# Mutating a minibinder against a DUF5615 protein

Target, a DUF5615 domain-containing protein from Cyanobacteriota: MARLYSNENLAIDLVEALRNFNHDILSSNDAGQANQGIPDDEVLDYATLNDRSVITFNRDDFVALHRNGVNHVGIIICKDDRDYLGQAQALHDYLENQVDRLHNRLIRVQRQNQPKSSQKLFVIREYLR

Starting binder, 81 residues: SLADELAEILRRLARAAKSDKNRELARAMERLVVEEGDYDALREVMESKDFIDYVLVADEEEDKLLNDVYAYFEAIMAELQ

Predicted complex (target, then binder):
Amino acid sequence: MARLYSNENLAIDLVEALRNFNHDILSSNDAGQANQGIPDDEVLDYATLNDRSVITFNRDDFVALHRNGVNHVGIIICKDDRDYLGQAQALHDYLENQVDRLHNRLIRVQRQNQPKSSQKLFVIREYLR
Amino acid sequence: SLADELAEILRRLARAAKSDKNRELARAMERLVVEEGDYDALREVMESKDFIDYVLVADEEEDKLLNDVYAYFEAIMAELQ
Repeated sequence: MARLYSNENLAIDLVEALRNFNHDILSSNDAGQANQGIPDDEVLDYATLNDRSVITFNRDDFVALHRNGVNHVGIIICKDDRDYLGQAQALHDYLENQVDRLHNRLIRVQRQNQPKSSQKLFVIREYLR
Repeated sequence: SLADELAEILRRLARAAKSDKNRELARAMERLVVEEGDYDALREVMESKDFIDYVLVADEEEDKLLNDVYAYFEAIMAELQ
């Protein structure tokens, strides 16, 4: 079970799919933080204060924070892909295989073309600072 | 072949690159595939800080091509085992 904080842009269907895998997700709506224009560094700080990894569709801003050395307890970059169950399944499987917490780790969930197949699969890559 | 497809993806990546550094990186990777067939060296490049930095800042066009680079590289390595 992962403790996550989603910003206001994360699709509700993805949040619900991850909750169905028993992940503890606090949304910006649940925290009273939605639609207030809160800067991404403050979103990350809030999540970190509450011992939650950020899960977001906003790659560039959160990658920049990670590369600049901001301490955090995990950043998970997802894509607004309509196969929310497939993305949630792939992320769930990855998180279940992690020995350690996601402190200062950044991961991306991406749909990847498969050579010699018309199927695309969700893959997770970790990008160490 | 998978190698031919990877080489074409790397040529497209070089054309799409938004900096000289990243363009030369894509061209160096293509040479490892086409001229040398040296996938151990290619893995070393893909694990390097320069390549990781590229992946993390790539625009949408470059990012799609880089994702394909990983996919085809991994398929080639799976066939070589």

The target site spans helical residues (R59, V63, R67), strands (R108, Q110 to Q112, R125, Y127) and a loop (N113, P115, K116). The binder meets it mainly through helices 4 and 5. Structures and outcomes alike are computational: a prediction, not an assay, settles each verdict.

Each trial mutates the reference, the best design so far, and is compared with it. Mutated residues belong to the binder, and the partners they touch belong to the target.

## Along helices 4 and 5

Q: L56 packs against target V63, R67 and Y127, and Y70 against R125. A quick check on L56→V with Y70→M: gain, loss or wash?

A: A predicted loss. V56 keeps V63 and R67 and adds a backbone hydrogen bond to R59, but leaves Y127. M70 still meets R125. Either valine's shorter reach or the missing ring could be responsible.

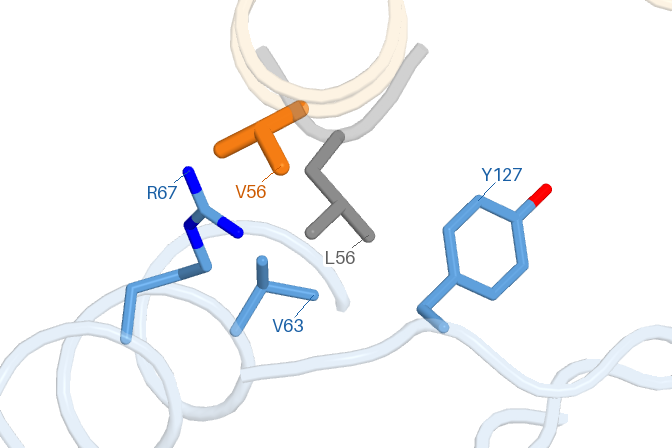
L56→V beside target V63, R67 and Y127, with the old side chain gray, the new one orange and target residues blue. Each close-up shows one of several predicted models, with close polar atoms joined by dashes; the description keeps to bonds found in a majority of the models.

Q: Y70 rests on target R125, and A71 on Q112 and P115. Would Y70→W with A71→H strengthen the grip?

A: No, the predicted grip is far weaker. The binder cannot be placed reliably, so its contacts are unknown. Both side chains grow, which may crowd the interface.

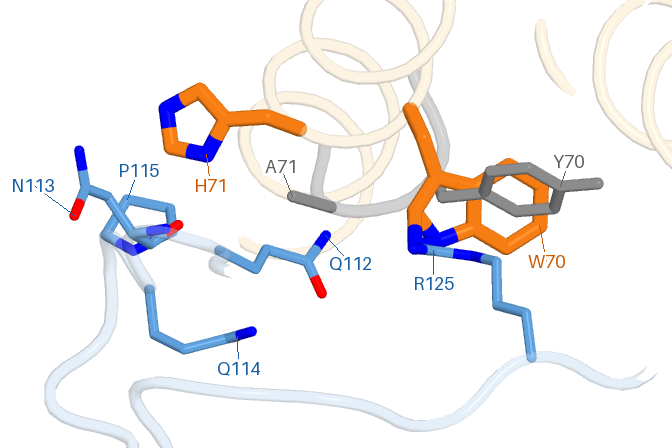
Y70→W and A71→H near target Q112, P115 and R125.

Q: N67 hydrogen-bonds to the backbone of target R111 and touches Q112, while Y72 lies against P115. Does N67→L with Y72→V damage the interface?

A: Yes, predicted binding suffers greatly, and no trustworthy complex emerges. Leucine's side chain cannot hydrogen-bond, and valine offers proline no aromatic face. Either might matter.

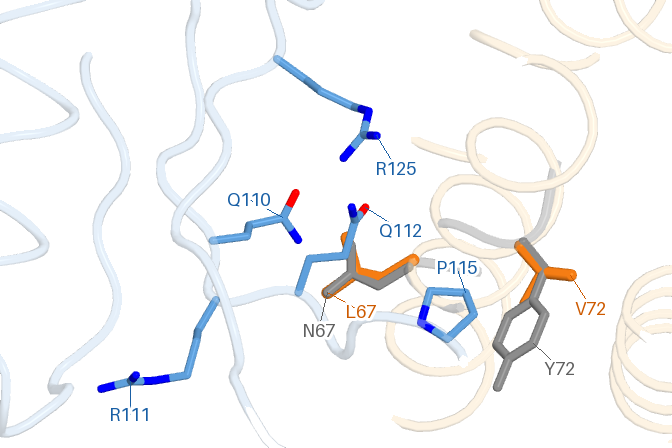
N67→L and Y72→V near target R111, Q112 and P115.

Q: V55 sits against target Y127, and D59 grazes R59. Is V55→Y with D59→W likely to strengthen binding?

A: No, it is predicted to weaken it. Y55 keeps the packing and hydrogen-bonds to Q110 and Y127, while W59 lies on R59. These added contacts do not explain the loss.

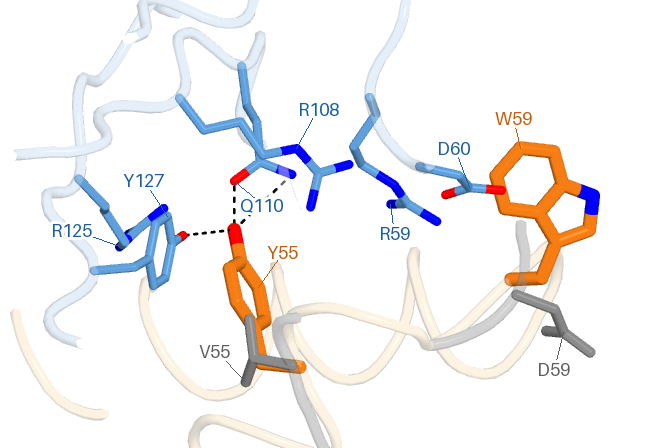
V55→Y and D59→W near target R59, Q110 and Y127.

Q: Y70 leans on target R125, and A75 on P115. Is Y70→S with A75→G a gain, a loss or a wash?

A: A computed loss. S70 only skims Q112 and R125, and G75 hardly reaches P115. The lost packing probably outweighs a new backbone hydrogen bond between binder N67 and target Q112.

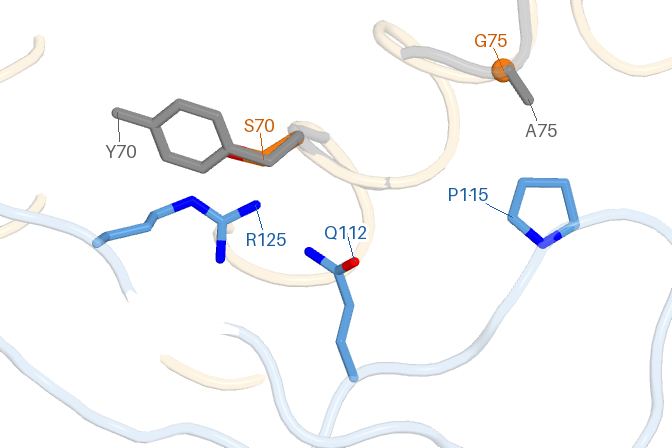
Y70→S and A75→G near target Q112, P115 and R125.

Q: D68 hydrogen-bonds to target N113, and Y70 contacts R125. Would D68→H with Y70→Q tighten the binder's hold?

A: No, the modelled hold weakens sharply, leaving no dependable structure. Losing the aspartate's hydrogen bond or the ring against arginine could account for it.

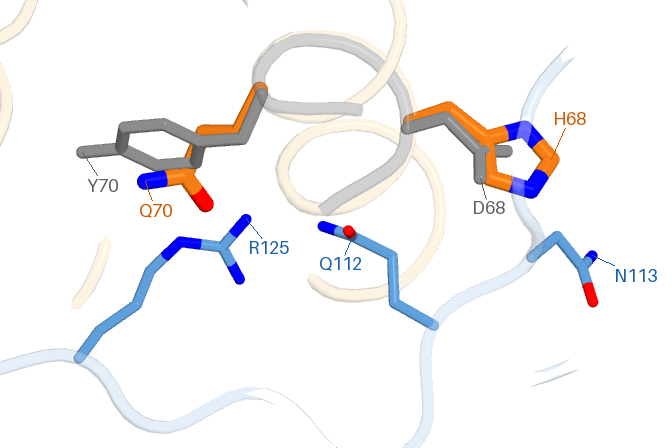
D68→H and Y70→Q near target Q112, N113 and R125.

## Facing the target's strands

Q: N67 engages target Q112 and the R111 backbone, and E74 forms a salt bridge with R125. Can you tell whether N67→E with E74→D harms the interface?

A: Yes, binding is expected to suffer. D74 keeps its bridge, E67 hydrogen-bonds to Q110, and binder E67 and D63 both pair with target K79. The new bridges may not repay the lost R111 and Q112 contacts, though shortening residue 74 could also contribute.

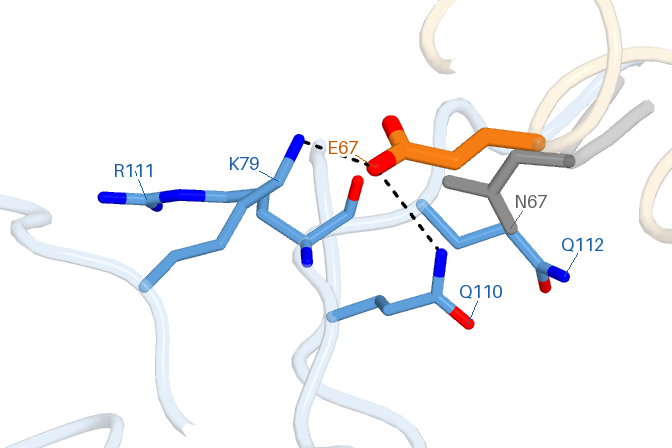
N67→E near target K79, Q110, R111 and Q112.

Q: V55 touches target Y127, and Y72 touches P115. Is V55→F with Y72→V likely to improve binding?

A: No, predicted binding is much weaker, and the binder's placement is uncertain. Both trials containing Y72→V fare badly, suggesting that the ring matters, but neither isolates it.

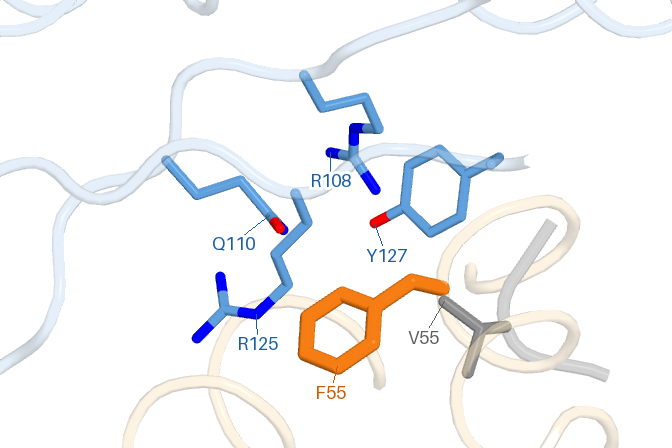
V55→F near target R108, Q110, R125 and Y127.

Q: N67 bonds to the target's R111 backbone, and E74 pairs with R125. Consider N67→Y with E74→T: gain, loss or wash?

A: A large predicted loss, without a reliable structure to inspect. Tyrosine may be too bulky for asparagine's place, and threonine cannot form a salt bridge.

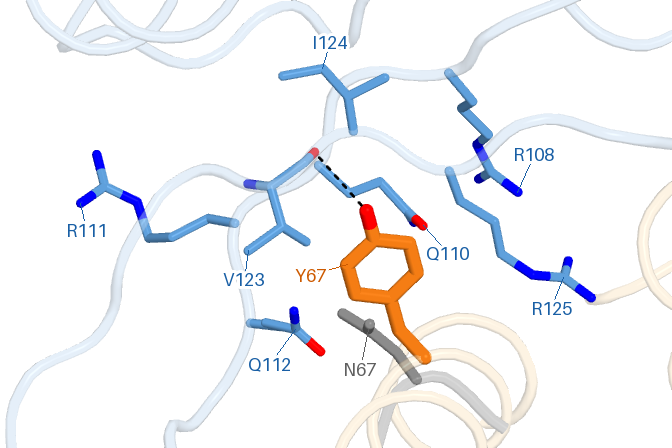
N67→Y near target Q110, R111, Q112 and R125.

Q: Starting from those same contacts with target R111 and R125, would N67→S with E74→G strengthen the grip?

A: No, the computed grip is far weaker, and the arrangement is again unresolved. Bulk cannot explain this pair. A likelier common cause is losing the backbone bond, the salt bridge or both.

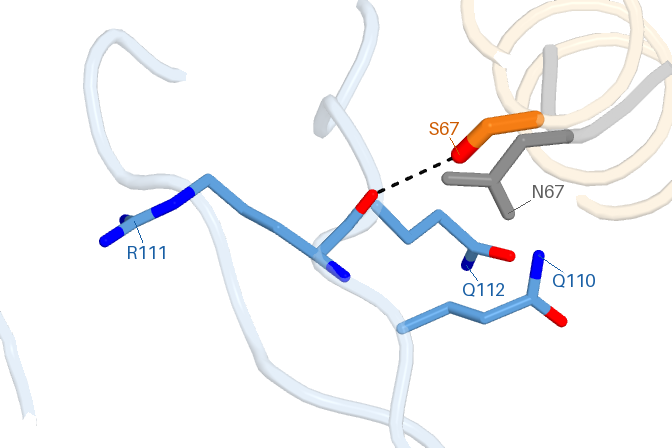
N67→S near target Q110, R111 and Q112.

## Around the rim

Q: V57 only brushes target R67, and E62 has no lasting partner. Does V57→Q with E62→Q damage the interface?

A: No, it is predicted to benefit binding, and this design replaces the starting binder as the reference. Q57 skims R59 and R67, and Q62 remains unpartnered, so the contacts leave the gain unexplained.

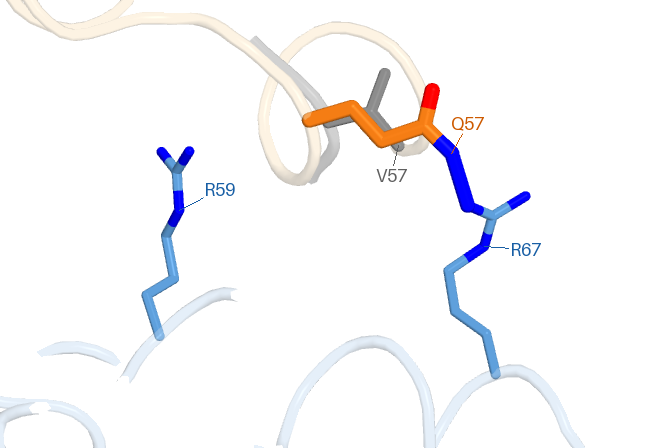
V57→Q near target R59 and R67.

Q: I52 packs against target Y127, while K64 makes no consistent contact. Is I52→D with K64→E likely to strengthen binding?

A: Yes, in the prediction, and both mutations join the reference. D52 keeps Y127, touches L128 and hydrogen-bonds to its backbone. E64 forms a salt bridge with K79, and binder K49 gains a hydrogen bond to the target's R129 backbone. Acidic side chains plausibly suit this basic surface, though neither mutation can be credited alone.

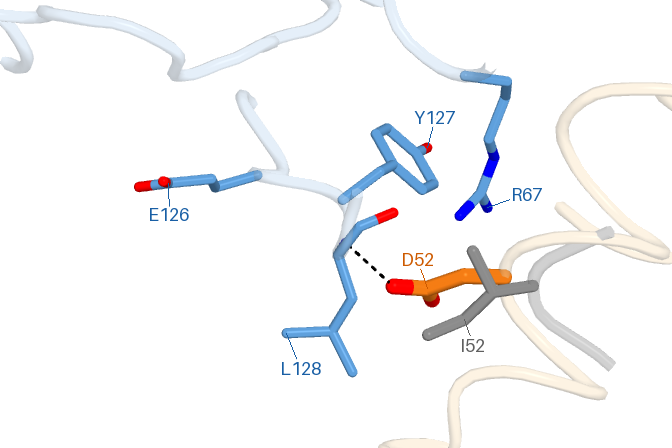
I52→D near target R67, Y127 and L128.

Q: L13 has no regular contact with the target, and E47 grazes L128. A quick check on L13→A with E47→R: gain, loss or wash?

A: A predicted gain, and both are carried forward. A13 still has no partner and R47 still only grazes L128, so the contacts offer no explanation.

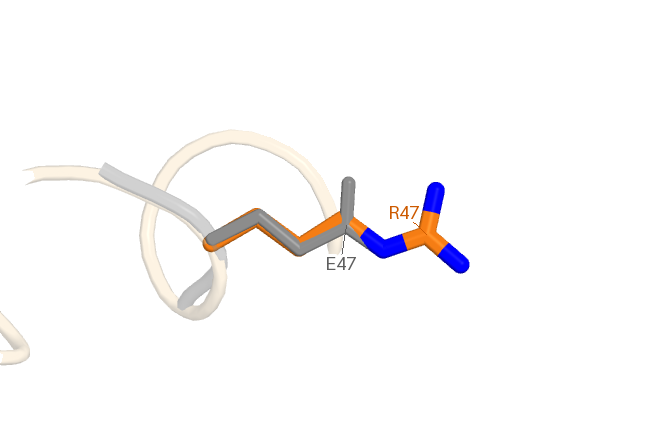
E47→R, with no target residue close enough to draw.

## The start of helix 5 and its surroundings

Q: In the reference, D63 forms a salt bridge with target R108 and a hydrogen bond with Q110, while E60 lacks a steady partner. Would E60→Q with D63→L strengthen the grip?

A: No, the predicted grip weakens greatly. Q60 just brushes K79, and L63 lies against R108 with neither polar bond. Binder N67 also loses target R111 and Q112, suggesting that the disturbance spreads along the helix.

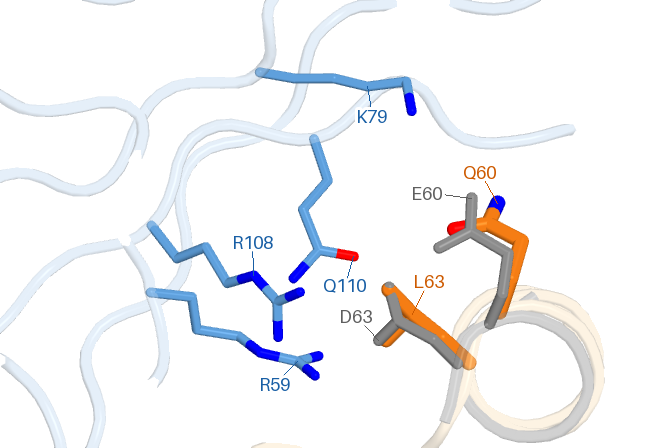
E60→Q and D63→L near target K79, R108 and Q110.

Q: V55 rests on target Y127, and D63 holds R108 and Q110. Can you tell whether V55→Q with D63→Y damages the interface?

A: Yes, modelled binding suffers heavily. Q55 stays on Y127, and Y63 packs against R108 and Q110 and hydrogen-bonds to Q110 and Y127. Packing grows elsewhere too, but the salt bridges from binder positions 63 and 74 disappear, which probably costs more.

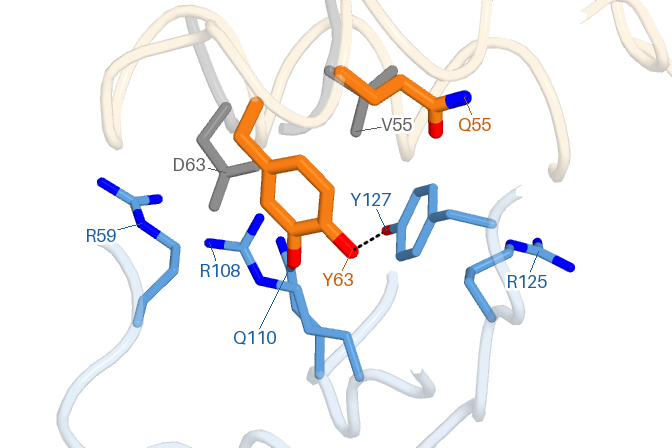
V55→Q and D63→Y near target R108, Q110, R125 and Y127.

Q: K49 sits near the like-charged target R67, touches L128 and R129, and bonds to the R129 backbone. D63 holds R108 and Q110. Is K49→R with D63→T likely to strengthen binding?

A: No, it is expected to weaken it. R49 keeps the backbone bond but shifts its packing onto the positive R67. T63 scarcely reaches R59, R108 or Q110, and binder N67 loses target R111 and Q112. Every replacement tried at 63 removes the negative charge, a plausible shared cause, though none is tested alone.

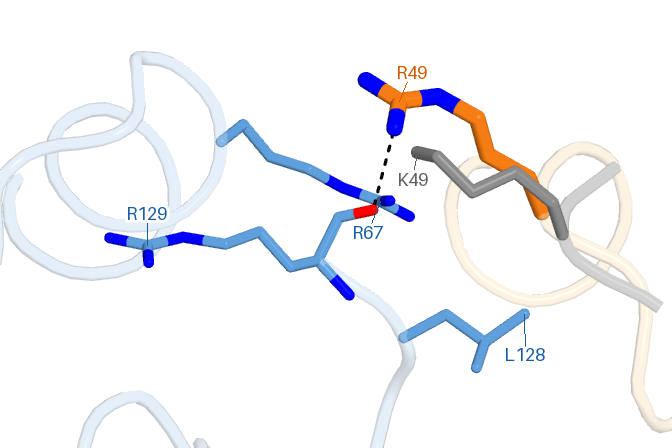
K49→R near target R67, L128 and R129.

## The whole interface

The best design carries L13→A, E47→R, I52→D, V57→Q, E62→Q and K64→E. Its interface is modelled with confidence, and its predicted binding is far better than the starting binder's.

Its sequence: SLADELAEILRRAARAAKSDKNRELARAMERLVVEEGDYDALREVMRSKDFDDYVLQADEEQDELLNDVYAYFEAIMAELQ

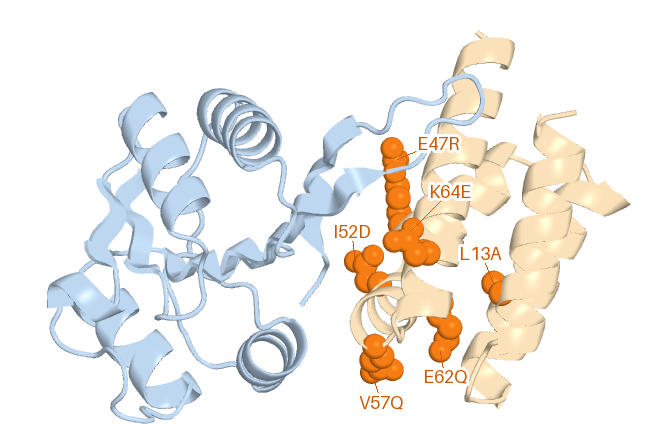
The final complex, with the target pale blue, the binder pale orange and the mutated side chains as orange spheres.

Because every trial pairs two mutations, lessons about single positions are inferences. The predictions favor acidic side chains facing the target's positive ones: binder D53, D63, E74 and E79 pair with target R67, R108, R125 and K116, respectively. They also favor compact hydrogen-bonding groups, with binder D52 reaching the L128 backbone, N67 reaching Q112 and the R111 backbone, and D68 reaching N113. Binder K49 adds a bond to the R129 backbone.

For packing, the predictions favor keeping aliphatic V55 and L56 on target Y127, aromatic Y70 and Y72 on target R125 and P115, and small A71 and A75 beside that proline. They disfavor designs that remove the charge at binder 63 or 74, replace N67 or either tyrosine, or add bulk at 55 or 71, even where new contacts appear. The predicted gains come from mutations at or beyond the rim that leave these central residues in place.